Researcher: The target is a bacterial coiled coil domain-containing protein: MSVKEAFVRQTEEQIEEWQAQLDEFNRKLEEAEAQSKAEIENSIAQMEKTLEQALAMQEQVQKASENAWNDMSSATEKAYEQLKKGWEKALSRYE

The starting nanobody is: QVQLQESGGGLVQAGGSLKLSCTASGLRIRFYSLGWFRQIARKKREFVASIDRRGSSTNYLDSVKGRFIISRDDAKNTLYLQMNSLKPEDTAVYYCAADFSSRRLLRGDEIDYWGQGTQVTVSS

In silico complex, binder last:
Amino acid sequence: MSVKEAFVRQTEEQIEEWQAQLDEFNRKLEEAEAQSKAEIENSIAQMEKTLEQALAMQEQVQKASENAWNDMSSATEKAYEQLKKGWEKALSRYE
Amino acid sequence: QVQLQESGGGLVQAGGSLKLSCTASGLRIRFYSLGWFRQIARKKREFVASIDRRGSSTNYLDSVKGRFIISRDDAKNTLYLQMNSLKPEDTAVYYCAADFSSRRLLRGDEIDYWGQGTQVTVSS
Repeated sequence: MSVKEAFVRQTEEQIEEWQAQLDEFNRKLEEAEAQSKAEIENSIAQMEKTLEQALAMQEQVQKASENAWNDMSSATEKAYEQLKKGWEKALSRYE
Repeated sequence: QVQLQESGGGLVQAGGSLKLSCTASGLRIRFYSLGWFRQIARKKREFVASIDRRGSSTNYLDSVKGRFIISRDDAKNTLYLQMNSLKPEDTAVYYCAADFSSRRLLRGDEIDYWGQGTQVTVSS
């Protein structure tokens, strides 16, 4: 397994977990009392933005050659770490 | 819990048309690649059509290309398959599928969610 393929597999697993958490938040929103809805909606909005960016990043990585990955990997990994931080912040808002 | 529910199947004469729907609950289809598969008795599920999460790329089984049109309506959380010029060989149970694998391959052994299936029968 190449270094690029290992990165894609690892981030895919994380993105799958993120999608499951977003689905859980959408279900929570449907059952929420009015006073809680705004917080859940804010978390969902941030989760959706983060997930869109993560999926777009994976598309670019999958299209890249192994040589192109050598040039882009450091920046891509840093961008991914920022997405993880944004996701964690969205979770912590909900308590 | 996630559910994909197909509807629109039935009996139709060759040359006819059907439109299948697949409505999701417990997930937002917006973030998924979606597809249709079909299963003829005692065979493995066969890929029919797929559409990426942006709706900009579609793929079709060669034998249905030009006759079937996959589409999605993310606001209604629903996937569609318009089937035109139906042939008896299109007779099968049709399943919708959702997959967010970064590989964008809708393969049967890598699908995250499946529907329960709807029967399409095309009489000669």

Where is the site?

Modeller: It is a helical surface where the target's acidic E12, E16, D23, E48, E52 and E59 surround I15, L22, L51, L55 and the polar Q19, N26 and Q58. Every structure and outcome here is computed, not measured. Numbering is sequential, not an antibody scheme, and mutations are always in the nanobody. Each variant is compared with the template, the best design so far.

Researcher: What do F31->V and Y32->E in CDR1 do, with R53->S in CDR2?

Modeller: The starting design has no reliable pose, so their original partners are unknown. The variant is predicted to weaken binding, and its placement is uncertain too.

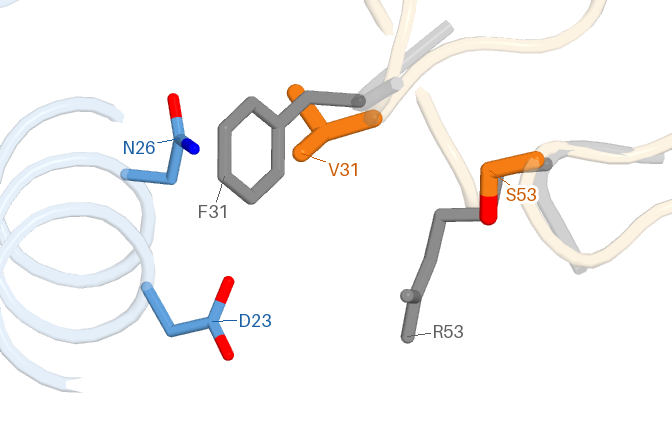
F31->V and R53->S near target D23 and N26, with the old binder laid onto the new pose (old side chains gray, new orange, target blue). Dashes in these pictures mark polar contacts in a single prediction; the text follows the consensus of the predictions, so the two can differ.

Researcher: And R54->D in CDR2 with S101->R in CDR3?

Modeller: Predicted binding weakens. Neither design settles into a pose that could explain why.

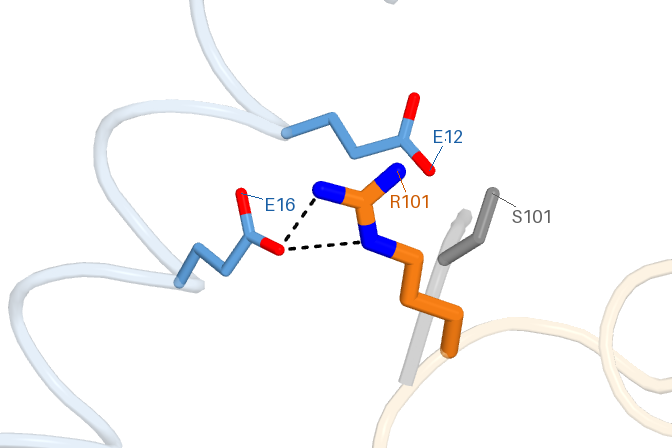
S101->R with target E12 and E16.

Researcher: What about L27->E in CDR1, with S101->A and R104->L in CDR3?

Modeller: These are predicted to weaken binding, still without a dependable pose. Added negative charge may suit an acidic target poorly.

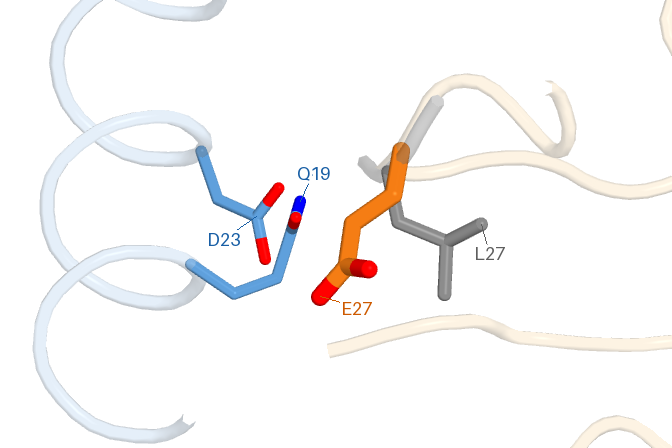
L27->E with target Q19 and D23.

Researcher: How do L27->I, Y32->L and R54->K fare?

Modeller: Binding is expected to weaken, and there are no trustworthy contacts to interpret.

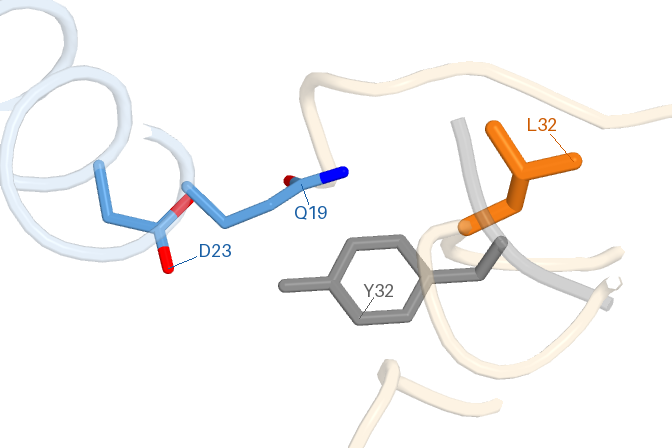
Y32->L with target Q19 and D23.

Researcher: And L27->T, R30->K and Y32->F, all in CDR1?

Modeller: The prediction is weaker binding, with placement unresolved. The starting design remains the template.

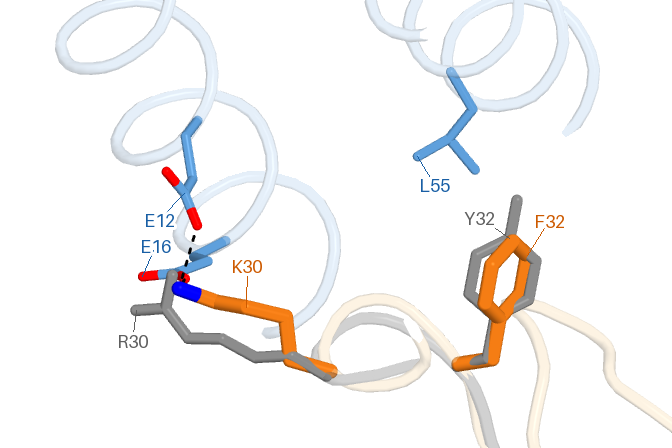
R30->K and Y32->F near target E12, E16 and L55, with the old binder laid onto the new pose.

Researcher: What about Y32->K with R54->K?

Modeller: The pair is predicted to strengthen binding and becomes the template. A credible pose appears: K32 hydrogen-bonds to target Q19 and forms a salt bridge with D23, while K54 pairs with target E59. Both lysines meet opposite charges, which probably helps anchor the loops.

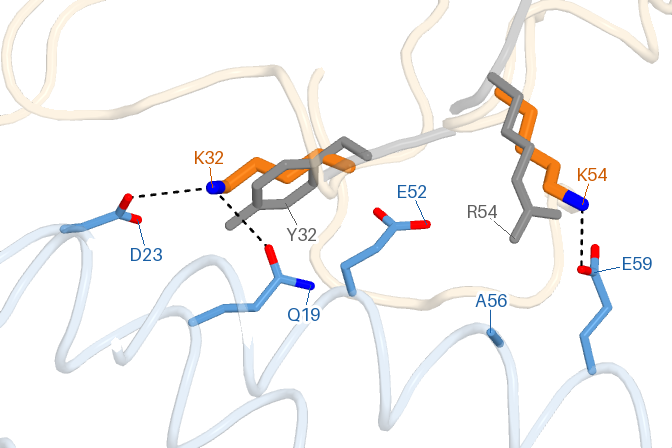
Y32->K and R54->K with target Q19, D23, E52, A56 and E59.

Researcher: Consider R28->L, F100->D and Y113->W. R28 in CDR1 rests on target N26. In CDR3, F100 lies against target E16, Q19 and A20, and Y113 hydrogen-bonds to D23.

Modeller: Predicted binding weakens sharply, and the pose becomes unreliable. An aspartate near target E16 could be repelled, though any of the three may contribute.

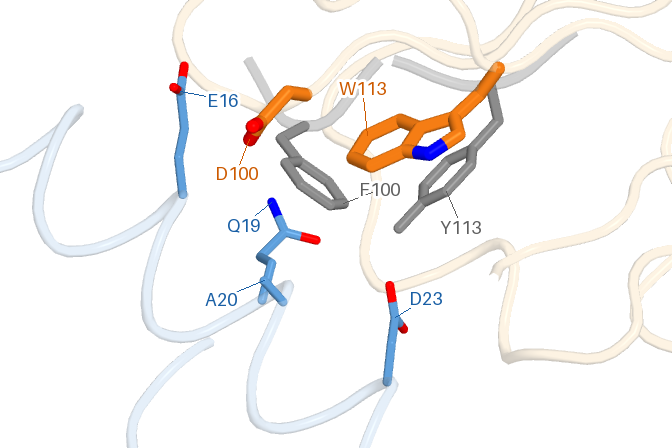
F100->D and Y113->W near target E16, Q19, A20 and D23, with the variant laid onto the earlier pose.

Researcher: What about F31->L, S101->G and S102->D? F31 nestles among target L22, E48, L51, E52 and L55. Both serines graze target E12, and S102 also Q58.

Modeller: They are predicted to weaken binding. L31 no longer reaches target L22 or L55, and G101 and D102 lack lasting contacts. The nanobody's G26 gains a backbone hydrogen bond to target E30, but the lost hydrophobic packing may matter more.

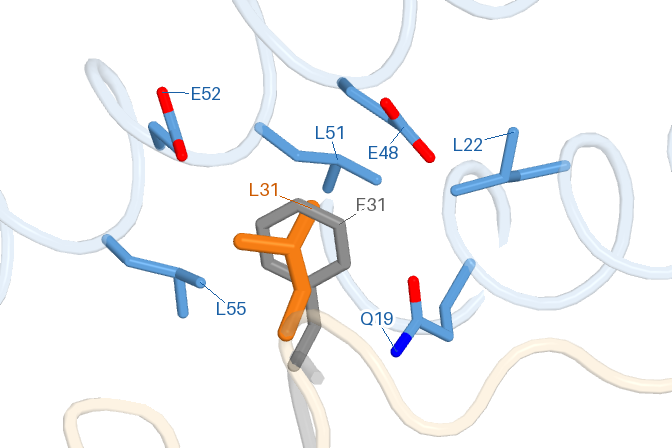
F31->L with target Q19, L22, E48, L51, E52 and L55.

Researcher: And R28->Q, K54->Y and S102->L? Their present target partners are N26, E59 and, faintly, E12 and Q58.

Modeller: Binding is expected to weaken greatly, with no convincing pose left. Losing two positive charges beside an acidic surface is a possible cause.

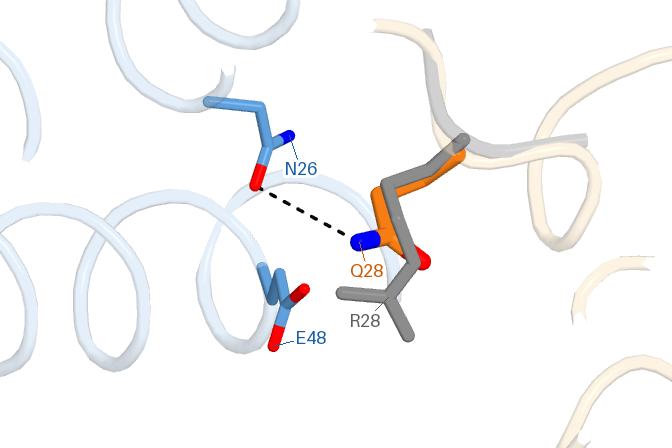
R28->Q with target N26 and E48.

Researcher: How about R28->K, F100->K and S102->L? R28 touches target N26, F100 covers E16, Q19 and A20, and S102 skims E12 and Q58.

Modeller: This set is predicted to weaken binding. K28 only brushes target N26 and E48, K100 touches E16 and Q19 without a salt bridge, and L102 has no steady partner. Extra positive charge apparently isn't enough by itself.

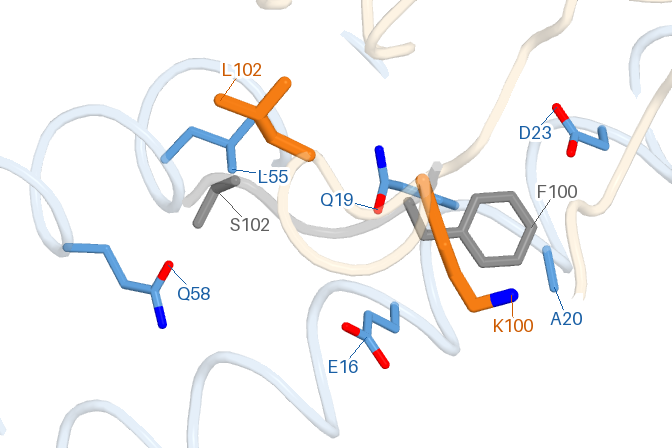
F100->K and S102->L with target E16, Q19, A20, D23, L55 and Q58.

Researcher: What of R28->K, K54->I and R104->F? R28 leans on target N26, K54 pairs with E59, and R104 has no regular partner.

Modeller: Together they are predicted to strengthen binding greatly, making this the template. K28 keeps the N26 contact, I54 packs against target L55, and F104 stays unengaged. The nanobody's R53 gains a salt bridge to target E12 and a hydrogen bond to Q58, and its S56 bonds to E59, while Y113 releases D23. Isoleucine against leucine may seat CDR2 better, though no mutation is isolated.

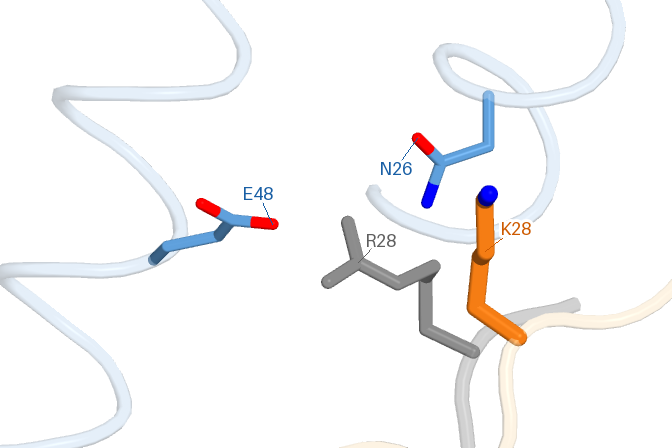
R28->K with target N26 and E48.

Researcher: Take G26->L, K32->R and F100->N. G26 grazes target R27, and K32 pairs with target D23. F100 covers target Q19 and A20, its backbone hydrogen-bonded to Q19.

Modeller: Much weaker binding is predicted. R32 keeps the salt bridge, L26 brushes target E30, and N100 only skims E12, E16 and Q19. The backbones at nanobody positions 31 and 100 both lose their bonds to Q19, which plausibly loosens the loops.

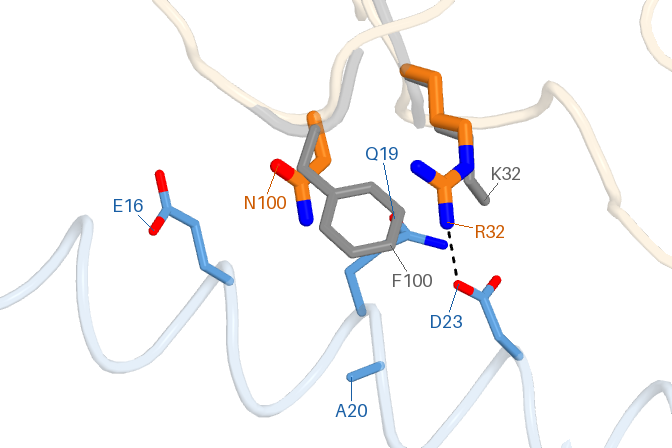
F100->N and K32->R with target E16, Q19, A20 and D23.

Researcher: And L27->A, R30->Y and S56->K? L27 lightly touches target D23, R30 forms salt bridges with E48 and E52, and S56 hydrogen-bonds to E59.

Modeller: Predicted binding weakens steeply, and no reliable pose remains. Tyrosine cannot replace arginine's two salt bridges, a likely part of the cost.

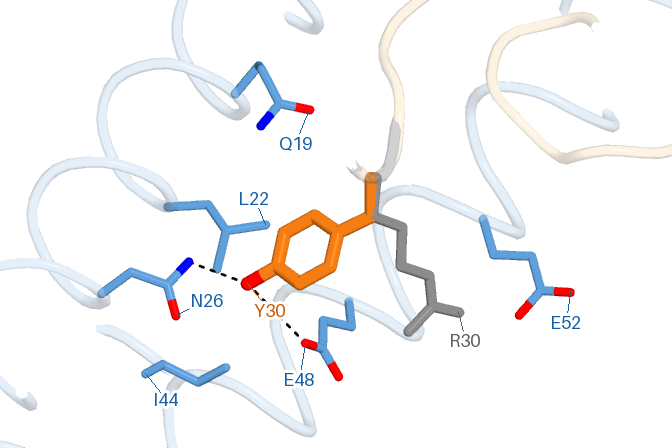
R30->Y with target Q19, L22, N26, I44, E48 and E52.

Researcher: What about F31->L, R53->H and S101->N? F31 sits among the target's leucines, R53 engages target E12, L55 and Q58, and S101 grazes E12 and E16.

Modeller: They are predicted to weaken binding considerably. L31 again misses target L22 and L55, H53 retains only L55, and N101 rests on E12. The nanobody's I54 and S56 lose their partners too. The shorter side chains at 31 and 53 probably cannot span the site.

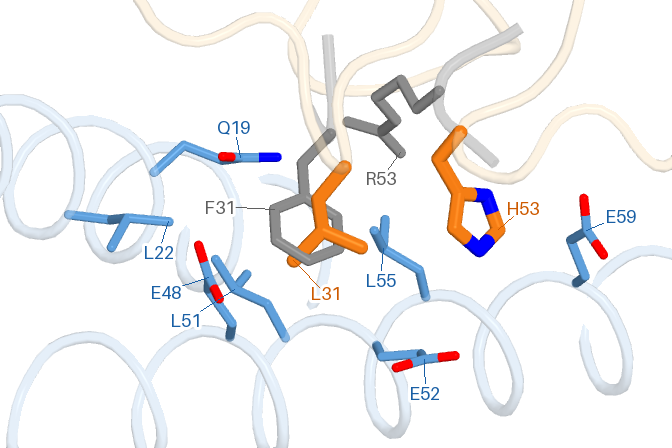
F31->L and R53->H with target Q19, L22, E48, L51, E52, L55 and E59.

Researcher: How do R30->Q, S101->N and R103->L fare? R30 pairs with target E48 and E52, S101 skims E12 and E16, and R103 skims E16.

Modeller: Binding is expected to weaken markedly. Q30 touches target E48 without a salt bridge, N101 brushes E16, and L103 lies against E12. The nanobody's F100 also lets go of target Q19 and A20. This fits a need for positive charge at 30, without proving it.

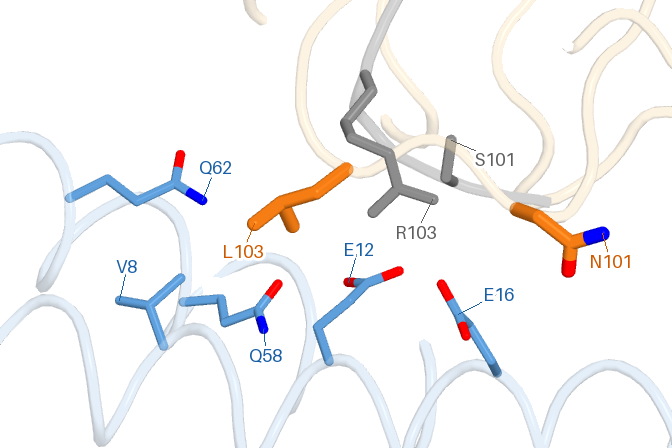
R103->L and S101->N with target V8, E12, E16, Q58 and Q62.

Researcher: And L27->S with F100->L? L27 grazes target D23, while F100 bonds to Q19 and covers Q19 and A20.

Modeller: The pair is predicted to weaken binding substantially. S27 gains a hydrogen bond to target D23, and L100 keeps Q19 but leaves A20. The nanobody's K28 slips off target N26. These modest changes don't explain so large a drop.

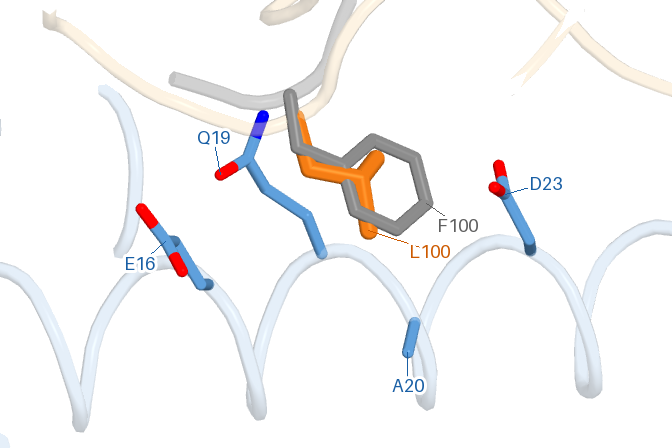
F100->L with target E16, Q19, A20 and D23.

Researcher: Consider S56->R, F100->W and S102->T. S56 bonds to target E59, F100 holds Q19 and A20, and S102 brushes E12 and Q62.

Modeller: The prediction is far weaker binding. R56 forms a salt bridge with target E59 but sits near the like-charged K63. W100 shifts onto target E12 and E16, hydrogen-bonding to E16 instead of Q19, and T102 disengages. Repulsion and the lost backbone bond may both contribute.

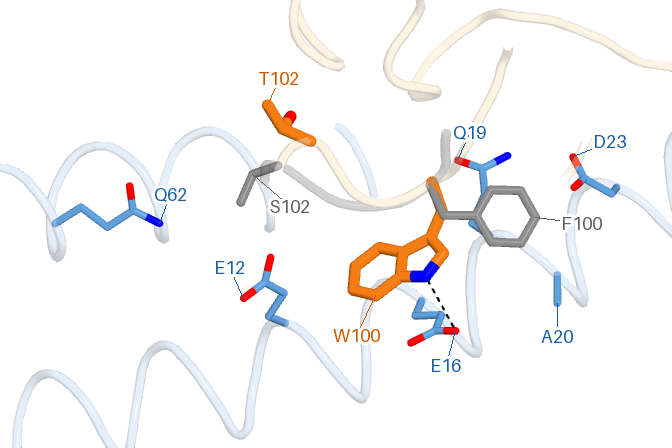
F100->W and S102->T with target E12, E16, Q19, A20, D23 and Q62.

Researcher: What about S33->D and I54->R? S33 in CDR1 has no steady partner, and I54 lies against target L55.

Modeller: They are predicted to weaken binding severely. D33 stays unengaged, R54 pairs with target E59, and the nanobody's R103 settles on target E12. However, R53 loses target E12 and Q58, and S56 loses E59. One salt bridge seems a poor exchange for that network.

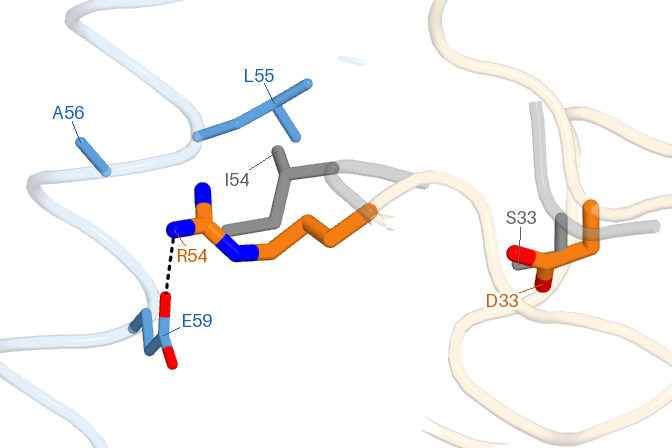
I54->R and S33->D with target L55, A56 and E59.

Researcher: And F100->P, R103->K and D112->S, all in CDR3? F100 bonds to target Q19 and covers Q19 and A20, R103 grazes E16, and D112 has no regular partner.

Modeller: These are predicted to strengthen binding and are carried forward. P100 gives up the packing but keeps the backbone bond to target Q19, and the nanobody's S102 gains a backbone bond to target E12. K103 and S112 make no lasting contact. Proline may stiffen the loop, and removing aspartate may ease repulsion, but the effects cannot be separated.

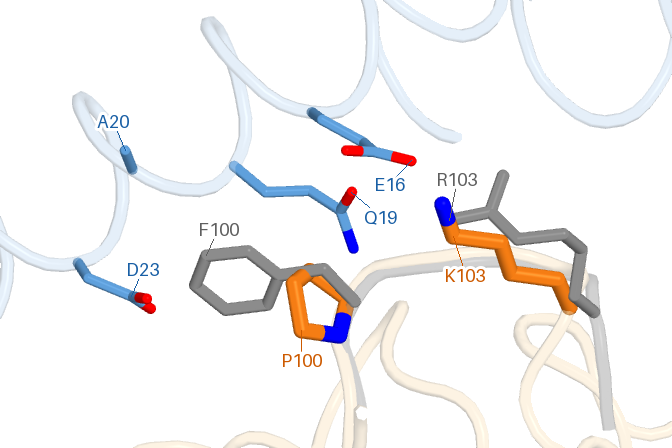
F100->P and R103->K with target E16, Q19, A20 and D23.

Researcher: Which design is best overall?

Modeller: That last variant, carrying R28->K, Y32->K, R54->I, F100->P, R103->K, R104->F and D112->S. It is predicted to bind far more strongly than the start, with moderate confidence in the interface. Its sequence is: QVQLQESGGGLVQAGGSLKLSCTASGLKIRFKSLGWFRQIARKKREFVASIDRIGSSTNYLDSVKGRFIISRDDAKNTLYLQMNSLKPEDTAVYYCAADPSSKFLLRGDEISYWGQGTQVTVSS

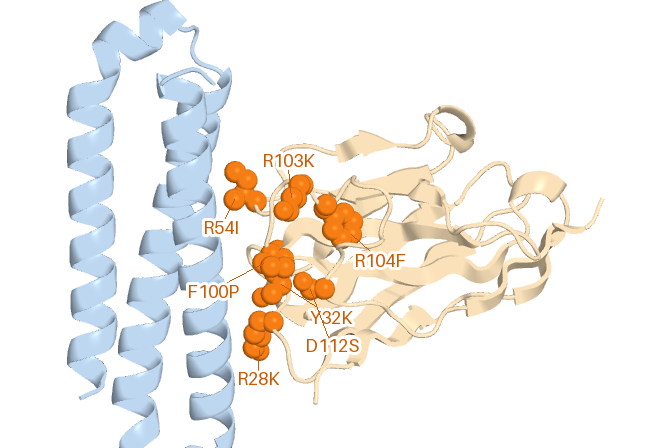
The final complex, target pale blue and nanobody pale orange, with side chains that differ from the start as orange spheres.

Researcher: What does this target want from a binder?

Modeller: The predictions favor precisely placed positive charges around a hydrophobic centre. Nanobody R30 pairs with target E48 and E52, K32 with D23, and R53 with E12 while also bonding to Q58. A large aromatic at 31 spans target L22, L51 and L55, with hydrophobic I54 also on L55. At the edges, K28 rests on target N26 and a small, polar S56 bonds to E59. Backbone bonds complete the interface, from F31 and P100 to target Q19 and from S102 to target E12.

Because mutations came in groups, the cautions are inferences. The predictions disfavor shortening 31 or 53, neutralizing 30, putting a long positive side chain at 56, adding acidic residues to the loops, and gaining a salt bridge at the expense of the surrounding contacts.